The target was a type II toxin-antitoxin system RelE/ParE family toxin from an uncultured Sphingomonas species.

Target sequence: MLRFRTSEAAKADIRDIERYSRSAFGARAAGEYLRGLRGVFDRIVERPLAGAVVRQFADDLRSVGYRAHRIYYRIEGAEDLVVIRVLHQAQDAASILSDPQ

Starting nanobody, numbered sequentially along the chain: QVQLQESGGGSVQAGGSLKLSCAASGRTIDNLAIGWFRQAPGQDREFVATISTRGRTKYADSVKGRFTISRDNAKNTGYLQMNSLKPEDTAVYYCAADYDFYGNITENADYWGQGTQVTVSS

Here is the predicted structure of the unmutated complex.
């Protein structure tokens, strides 16, 4: 059973998504968007190997789409599952994910 | 953005009970994990309890069985029921909130309250 973590960068991504969604579409829409995002996190925890392998950034990186965003995660060692980033599809994931840390 | 305000602190004799509240304003807390931390004089801030967005709870070993964390999303408020209080529970108690769906709140949490004093006399 994998230990699930959300990186500090991914938490900041989620905060920014809520803020943007609230400003653009209102509080109800923002809440619904985040609930759906949480549901995708649940599916990743249930089936960690189902996400698309993202070879060009790192060997152990996987991703899953959710609406206008993509969730990047990795399985670290034998027992850790870490969501690394939650990026908007317009962002340059290659540049963002290739930076150390 | 999210402002947290603790209440319910005070002085109580050992063996007594207190219930702390953490009222949030600025937005609803239904997508935020809620946590409680405490800090005694001269000590580092210590994890006490956390509750996930789905109501899953975690406790520090020192409070397990005596403290109960809960939340009422309709009232935009988190709670910490503290029973069987001991002098070593004396501290300032801080409410925290974070965008961690699974309730893994650390000292890097996004939002913090101002703290409420709990004093337990023997």
């Amino acid at each position: 059973m994998l230990r699930f973590r959300t990186s500090e960068a991914a938490k900041a991504d989620i905060r920014d998504i809520e803020r943007y969604s609230r400003s653009a579409f209102g509080a109800r829409a923002a809440g619904e968007y985040l609930r759906g995002l949480r549901g995708v996190f649940d599916r990743i925890v249930e089936r960690p190997l189902a996400g698309a392998v993202v070879r060009q950034f790192a060997d152990d990186l996987r991703s899953v789409g959710y609406r206008a965003h993509r969730i990047y995660y990795r399985i670290e060692g034998a027992e850790d599952l870490v969501v690394i980033r939650v990026l908007h599809q317009a962002q340059d994931a290659a540049s963002i994910l290739s930076d150390p840390q | 953005q999210v402002q947290l305000q603790e209440s319910g602190g005070g002085s109580v004799q050992a063996g007594g009970s207190l219930k702390l509240s953490c009222a949030a304003s600025g937005r609803t807390i239904d997508n935020l994990a809620i946590g409680w931390f405490r800090q005694a004089p001269g000590q580092d801030r210590e994890f006490v309890a956390t509750i996930s967005t789905r109501g899953r709870t975690k406790y520090a070993d020192s409070v397990k069985g005596r403290f109960t964390i809960s939340r009422d999303n309709a009232k935009n408020t988190g709670y910490l029921q503290m029973n069987s209080l001991k002098p070593e529970d004396t501290a300032v108690y801080y409410c925290a909130a974070d965008y961690d769906f699974y309730g893994n709140i650390t000292e890097n949490a996004d939002y913090w309250g101002q703290g409420t004093q709990v004093t337990v006399s023997s």

All structures and outcomes here were computed, and none has been tested by experiment.

## Tyr99 to valine

With p.Tyr99Val, the binder likely ranked far below the parent sequence, here the starting nanobody. In CDR3, Tyr99 had lain against Ile14, Arg15, Glu18 and Leu34 on the target's helices. The mutant could not be placed reliably, perhaps because valine was too short to span that surface. Tyrosine stayed.

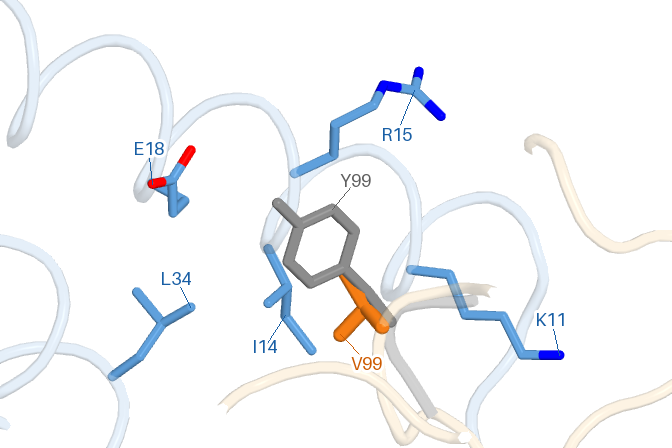
The p.Tyr99Val swap, overlaid on the parent pose, with the old side chain gray, the new one orange, and target Lys11, Ile14, Arg15, Glu18 and Leu34 blue. These views use one predicted model apiece and draw its polar contacts as dashes; a bond that most other predictions lack is treated as absent in the text.

## Asn31 to threonine

From what the model said, p.Asn31Thr likely enhanced binding. Asn31, in CDR1, had touched target Leu34 and hydrogen-bonded to the backbone of target Gly31. Threonine kept only the leucine contact, so its branched, less polar side chain may have suited that greasy neighbor well enough to outweigh the lost bond. This mutant became the parent sequence.

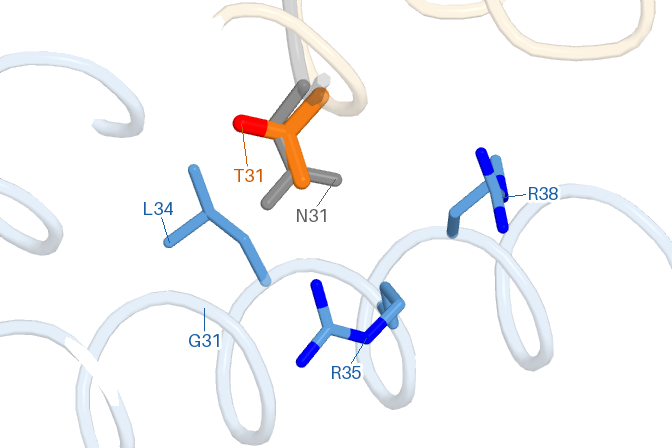
The p.Asn31Thr swap near target Gly31, Leu34, Arg35 and Arg38.

## Positions 31 and 54

The mutant combining p.Thr31Asn and p.Arg54Ser was predicted to bind far less strongly than the parent sequence. Asn31 regained its bond to target Gly31 and added one to target Arg38. In CDR2, Arg54 had rested against Arg38, despite their like charges, and formed a salt bridge with target Asp42; serine made no lasting contact. Either swap could have contributed, and neither was kept.

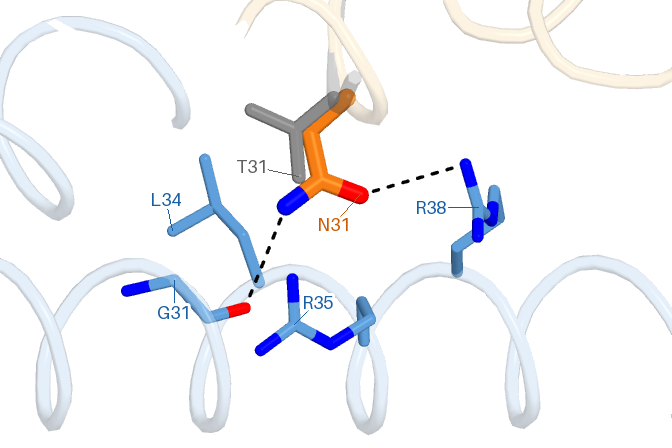
The p.Thr31Asn swap beside target Gly31, Leu34, Arg35 and Arg38.

## Phe101 to asparagine

In silico, p.Phe101Asn lowered affinity sharply. The CDR3 ring had nestled among target Ile14, Leu37, Arg38 and Phe41, a largely hydrophobic patch between helices. The mutant had no dependable binding pose, presumably because a small polar amide could not replace that packing. It was discarded.

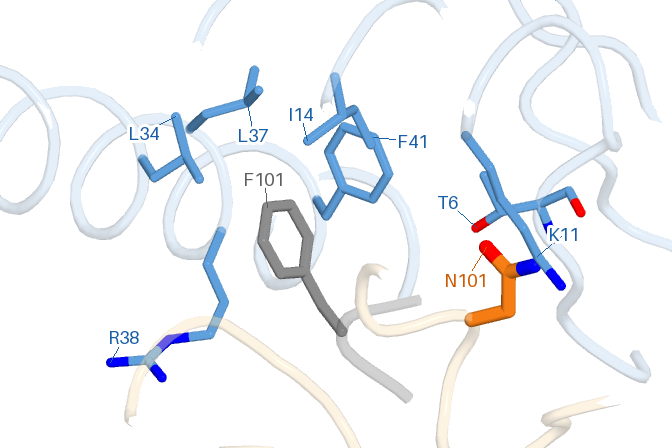
The p.Phe101Asn swap, overlaid on the parent pose, among target Ile14, Leu37, Arg38 and Phe41.

## Asp110 to glutamate

The binder bearing p.Asp110Glu performed like the parent sequence in the predictions. The longer CDR3 acid kept the salt bridge to target Arg15, leaned against that residue and also paired with target Arg19. Binder Tyr99, however, lost touch with target Leu34, which may have offset the gain. Aspartate was retained.

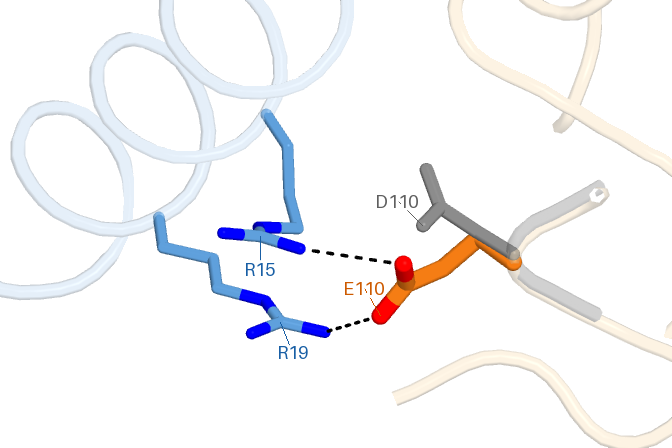
The p.Asp110Glu swap with target Arg15 and Arg19.

## Thr31 to isoleucine

When introduced into this binder, p.Thr31Ile had essentially no effect on predicted binding. Isoleucine met target Leu34 just as threonine had. Both branch at the beta carbon, suggesting that this shape counted for more than threonine's hydroxyl. The parent sequence kept Thr31.

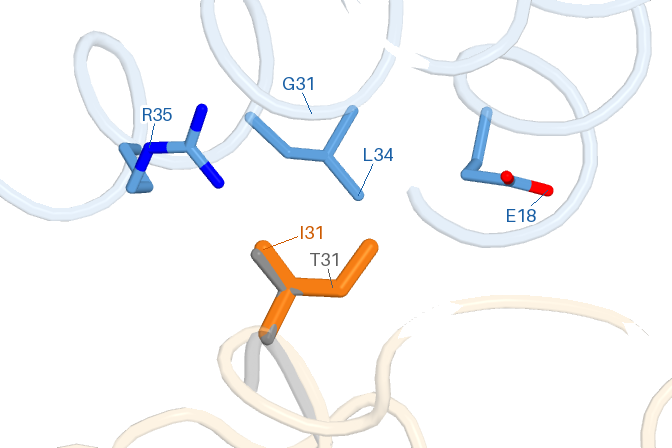
The p.Thr31Ile swap near target Glu18, Gly31, Leu34 and Arg35.

## Thr106 to arginine

With p.Thr106Arg, the binder likely ranked alongside the parent sequence. Thr106, in CDR3, had only grazed target Glu8, and arginine found no stable partner despite its complementary charge. Elsewhere, binder Arg27 met target Arg22 and binder Asn108 hydrogen-bonded to Glu8, without evident benefit. The swap was not adopted.

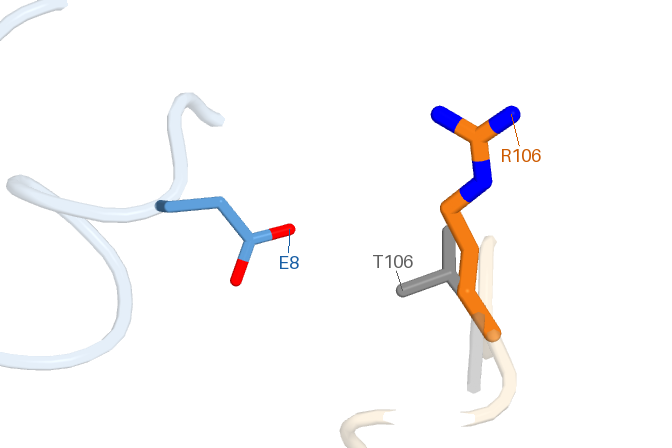
The p.Thr106Arg swap near target Glu8.

## Asn104 to isoleucine

According to the model, p.Asn104Ile likely diminished binding severely. In CDR3, Asn104 had hydrogen-bonded to the backbone of Phe4, in a target strand, while its own backbone bonded to target Lys11. The mutant's placement was uncertain. Isoleucine's side chain cannot form hydrogen bonds, so the link to the strand was a plausible casualty. Asparagine stayed.

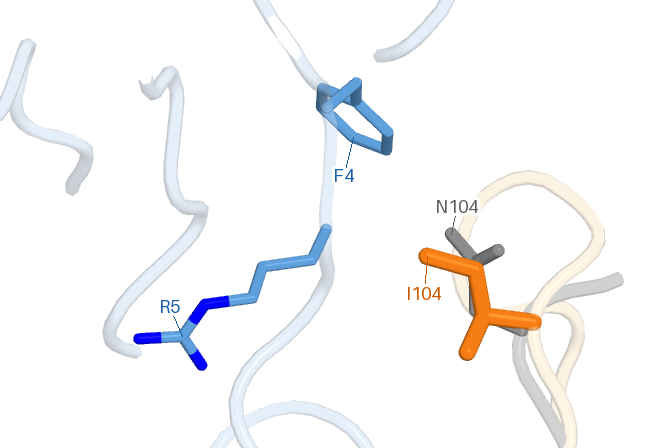
The p.Asn104Ile swap, overlaid on the parent pose, beside target Phe4 and Arg5.

## Phe101 to leucine

The p.Phe101Leu mutant was expected to bind much less strongly than the parent sequence and was set aside. No trustworthy pose replaced the one in which the ring met target Ile14, Leu37, Arg38 and Phe41. Since leucine is also hydrophobic, the patch apparently needed phenylalanine's size or flat shape as well.

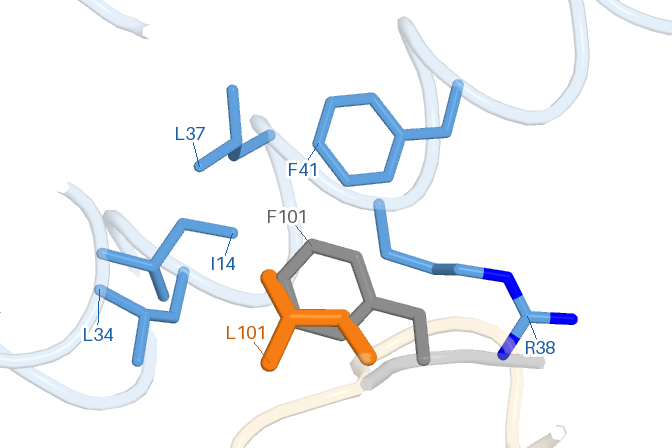
The p.Phe101Leu swap with target Ile14, Leu34, Leu37, Arg38 and Phe41.

## Thr53 to glutamate

In silico, p.Thr53Glu left affinity about unchanged. This CDR2 position stayed against target Arg38 and exchanged a hydrogen bond for a salt bridge. Binder Thr106 gained a bond to target Glu8, but binder Asp98 now lay near that like charge. Packing also lapsed between binder Arg27 and target Glu18, and between binder Tyr102 and target Val45. The changes may have cancelled out, and Thr53 remained.

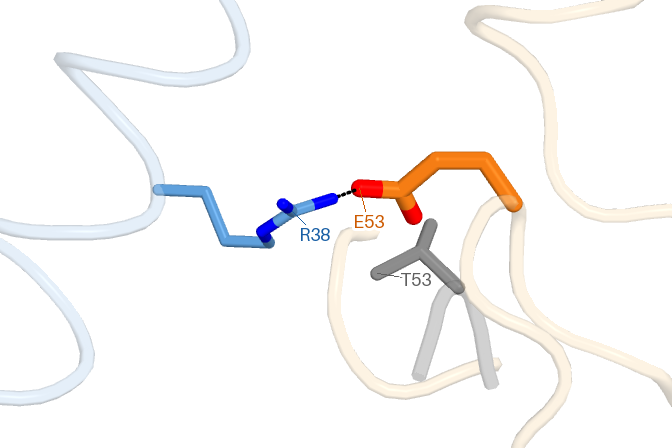
The p.Thr53Glu swap beside target Arg38.

## Positions 54 and 104

The binder bearing p.Arg54Glu and p.Asn104Thr was predicted to underperform the parent sequence by a wide margin, and its pose was unresolved. Glutamate would have brought a negative charge toward target Asp42, the former partner of Arg54. Threonine may have been too short to reproduce the bond from Asn104 to the target's Phe4 backbone. Their effects could not be separated, and both were dropped.

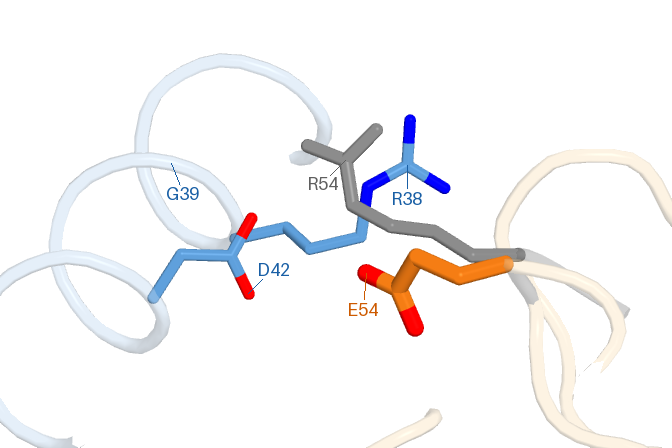
The p.Arg54Glu swap, overlaid on the parent pose, near target Arg38, Gly39 and Asp42.

## Positions 54 and 110

When introduced together, p.Arg54Tyr and p.Asp110Leu greatly impaired predicted binding, leaving no credible pose. Each removed a charge that had formed a salt bridge, Arg54 with target Asp42 and Asp110 with target Arg15. Either loss, or both, could have been responsible. The parent sequence stood.

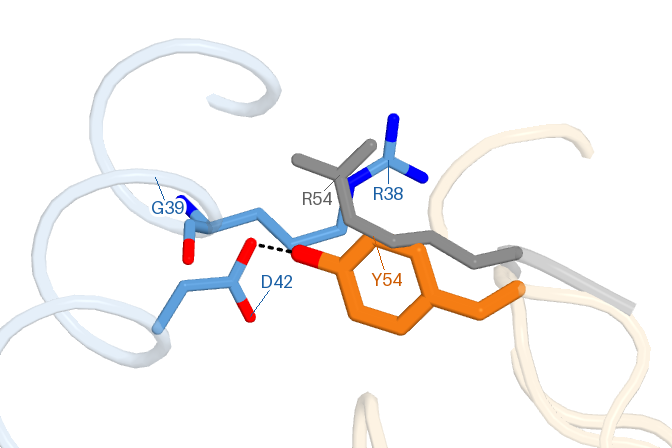
The p.Arg54Tyr swap near target Arg38, Gly39 and Asp42.

## Asp98 to serine

With p.Asp98Ser, the binder likely ranked above the parent sequence. Asp98, in CDR3, had formed a salt bridge with target Lys11, which serine merely brushed. Lys11 also lost its salt bridge with binder Asp100 and its bond to the binder's Asn104 backbone, while binder Thr31 gained contact with target Arg35. These contacts did not readily explain the improvement. The mutant became the parent sequence.

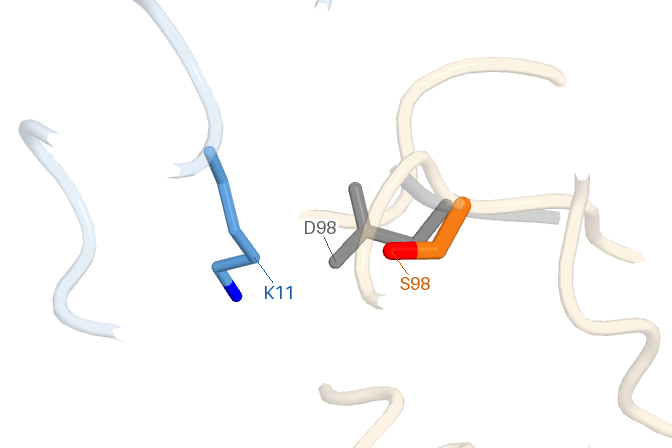
The p.Asp98Ser swap beside target Lys11.

## Thr31 to asparagine

From what the model said, p.Thr31Asn likely diminished binding. Asparagine recovered the bond to the target's Gly31 backbone and still met target Leu34, but gave up threonine's contact with target Arg35. Binder Arg54 also stopped resting on target Arg38, and binder Tyr99 lost a hydrogen bond to target Glu18. Branched packing again seemed preferable at position 31, and threonine stayed.

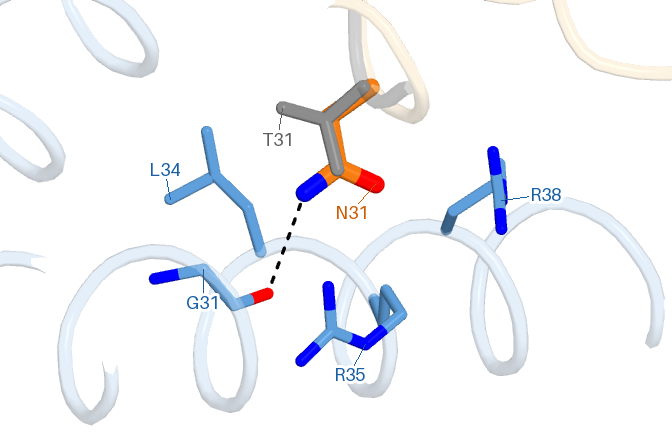
The p.Thr31Asn swap among target Gly31, Leu34, Arg35 and Arg38.

## Positions 30 and 54

The mutant carrying p.Asp30Ser and p.Arg54Ser was predicted to bind far less strongly than the parent sequence. In CDR1, Asp30 had formed a salt bridge with target Arg35 and a backbone bond to target Arg38; serine scarcely reached Arg35. Ser54 hydrogen-bonded to Arg38 but lost the bridge to target Asp42. Binder Thr31 shifted from target Arg35 toward target Gly31, and new contacts from binder Arg27 and Tyr102 did not compensate. The missing charge pairs were plausible causes, though neither swap was isolated. Both were rejected.

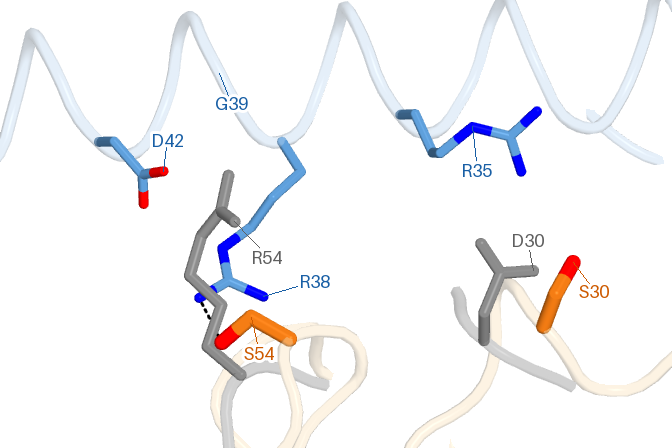
The p.Arg54Ser and p.Asp30Ser swaps with target Arg35, Arg38, Gly39 and Asp42.

## Phe101 to tyrosine

In silico, p.Phe101Tyr lowered affinity steeply. The ring still met target Arg38 and Phe41 but no longer reached target Ile14 or Leu37. Binder Tyr99 and Asp100 lost packing against target Leu34 and Lys11, respectively, although new hydrogen bonds formed to target Thr6 and Lys11. The hydrophobic patch probably could not accommodate the added hydroxyl. Phenylalanine was retained.

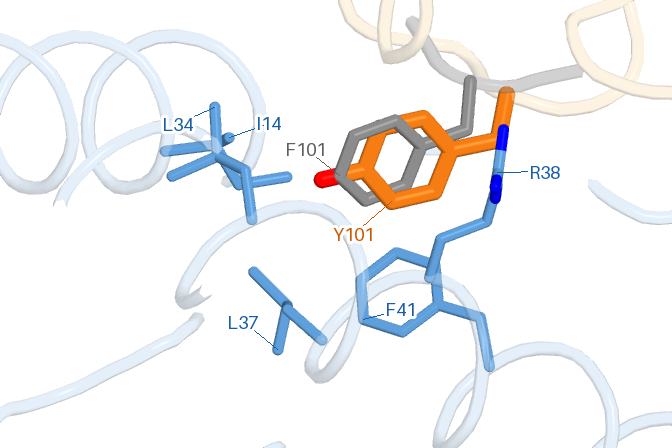
The p.Phe101Tyr swap among target Ile14, Leu34, Leu37, Arg38 and Phe41.

## Positions 33 and 102

The binder bearing p.Ala33Gly and p.Tyr102Phe outperformed the parent sequence in the predictions. Position 33, in CDR1, made no persistent target contact with either residue. In CDR3, Tyr102 had touched target Phe4 and Val45 and hydrogen-bonded to target Asp42. Phenylalanine gave up that bond but extended its packing to target Arg5, Phe41 and Val83. Binder Asp100 also bonded to target Thr6 and recovered its bridge to target Lys11, while binder Arg27 met target Arg22.

A ring without the hydroxyl may have settled better between strand and helix, but an indirect contribution from glycine could not be excluded. Both swaps entered the parent sequence.

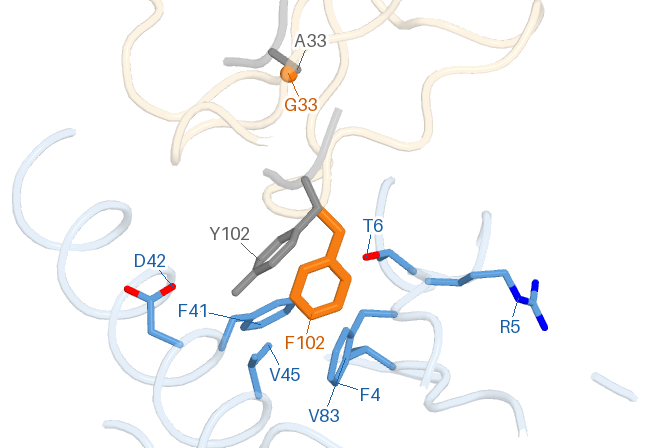
The p.Tyr102Phe and p.Ala33Gly swaps, with target Phe4, Arg5, Phe41, Asp42, Val45 and Val83.

## Phe101 to threonine

When introduced into this binder, p.Phe101Thr badly impaired predicted binding, and the mutant could not be positioned with any certainty. Small and partly polar, threonine presumably left unfilled the space among target Ile14, Leu37, Arg38 and Phe41. The swap was discarded.

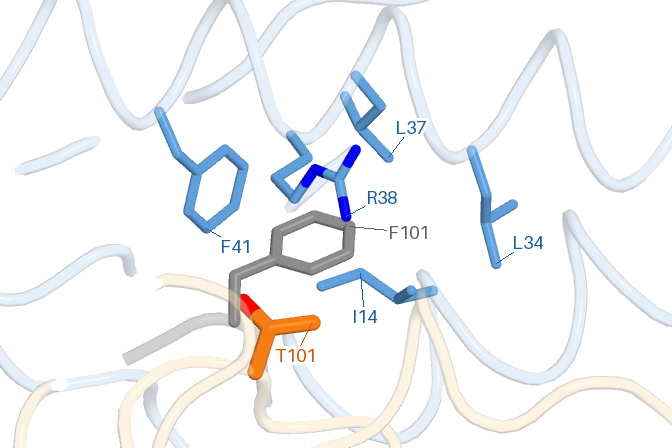
The p.Phe101Thr swap, overlaid on the parent pose, among target Ile14, Leu37, Arg38 and Phe41.

## Asn104 to leucine

With p.Asn104Leu, the binder likely ranked far below the parent sequence. Asn104 had been bonded to the target's Phe4 backbone and, through its own backbone, to target Lys11; the mutant had no convincing pose. Leucine resembles asparagine in shape, which pointed to the polar amide as the feature that mattered. Asparagine was kept.

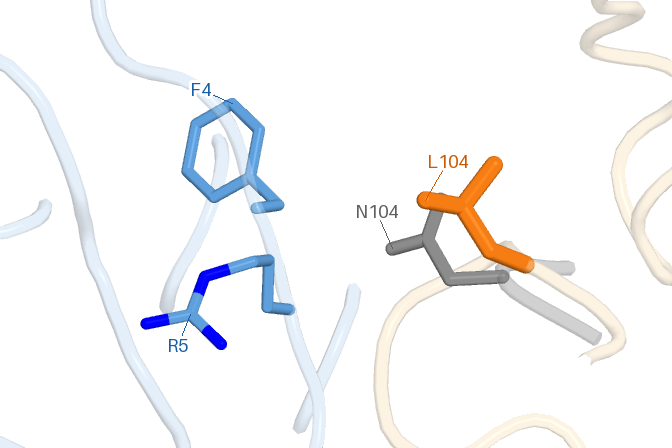
The p.Asn104Leu swap, overlaid on the parent pose, beside target Phe4 and Arg5.

## What the predictions favored

The best design carried p.Asn31Thr, p.Ala33Gly, p.Asp98Ser and p.Tyr102Phe. It was predicted to bind far better than the starting nanobody, with a confidently modelled interface.

Final sequence: QVQLQESGGGSVQAGGSLKLSCAASGRTIDTLGIGWFRQAPGQDREFVATISTRGRTKYADSVKGRFTISRDNAKNTGYLQMNSLKPEDTAVYYCAASYDFFGNITENADYWGQGTQVTVSS

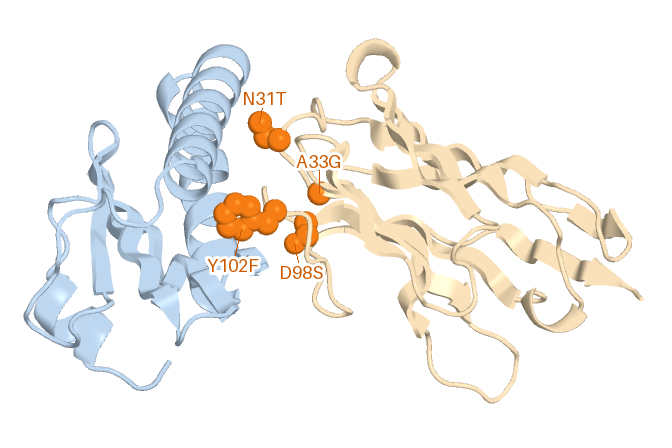
The final complex, with the target pale blue, the binder pale orange and side chains that differ from the start as orange spheres.

The predictions favored an aromatic core in the binder's CDR3. Tyr99 spanned target Ile14, Arg15, Glu18 and Leu34. Phe101 filled the patch formed by target Ile14, Leu37, Arg38 and Phe41, where no tested substitute sufficed. Phe102, introduced together with Gly33, lay against target Phe4, Phe41, Val45 and Val83. Beside this core, the binder needed the amide of Asn104 for the target's strand backbone and preferred a beta-branched residue at 31 against target Leu34.

Around these, the favored design paired binder Arg54 with target Asp42, binder Asp30 with target Arg35 and Arg38, and an acid at binder position 110 with target Arg15, although these charges were only ever removed in double mutants. Binder Arg27 and Asp100 paired with target Glu18 and Lys11 but were never varied. Extra salt bridges from binder positions 53 and 110 brought no predicted gain, and serine was preferred to aspartate at 98. The changes to avoid were shrinking binder Tyr99 or Phe101, adding polarity at 101, making 104 hydrophobic, returning 31 to asparagine and, less certainly, removing the positive charge at 54.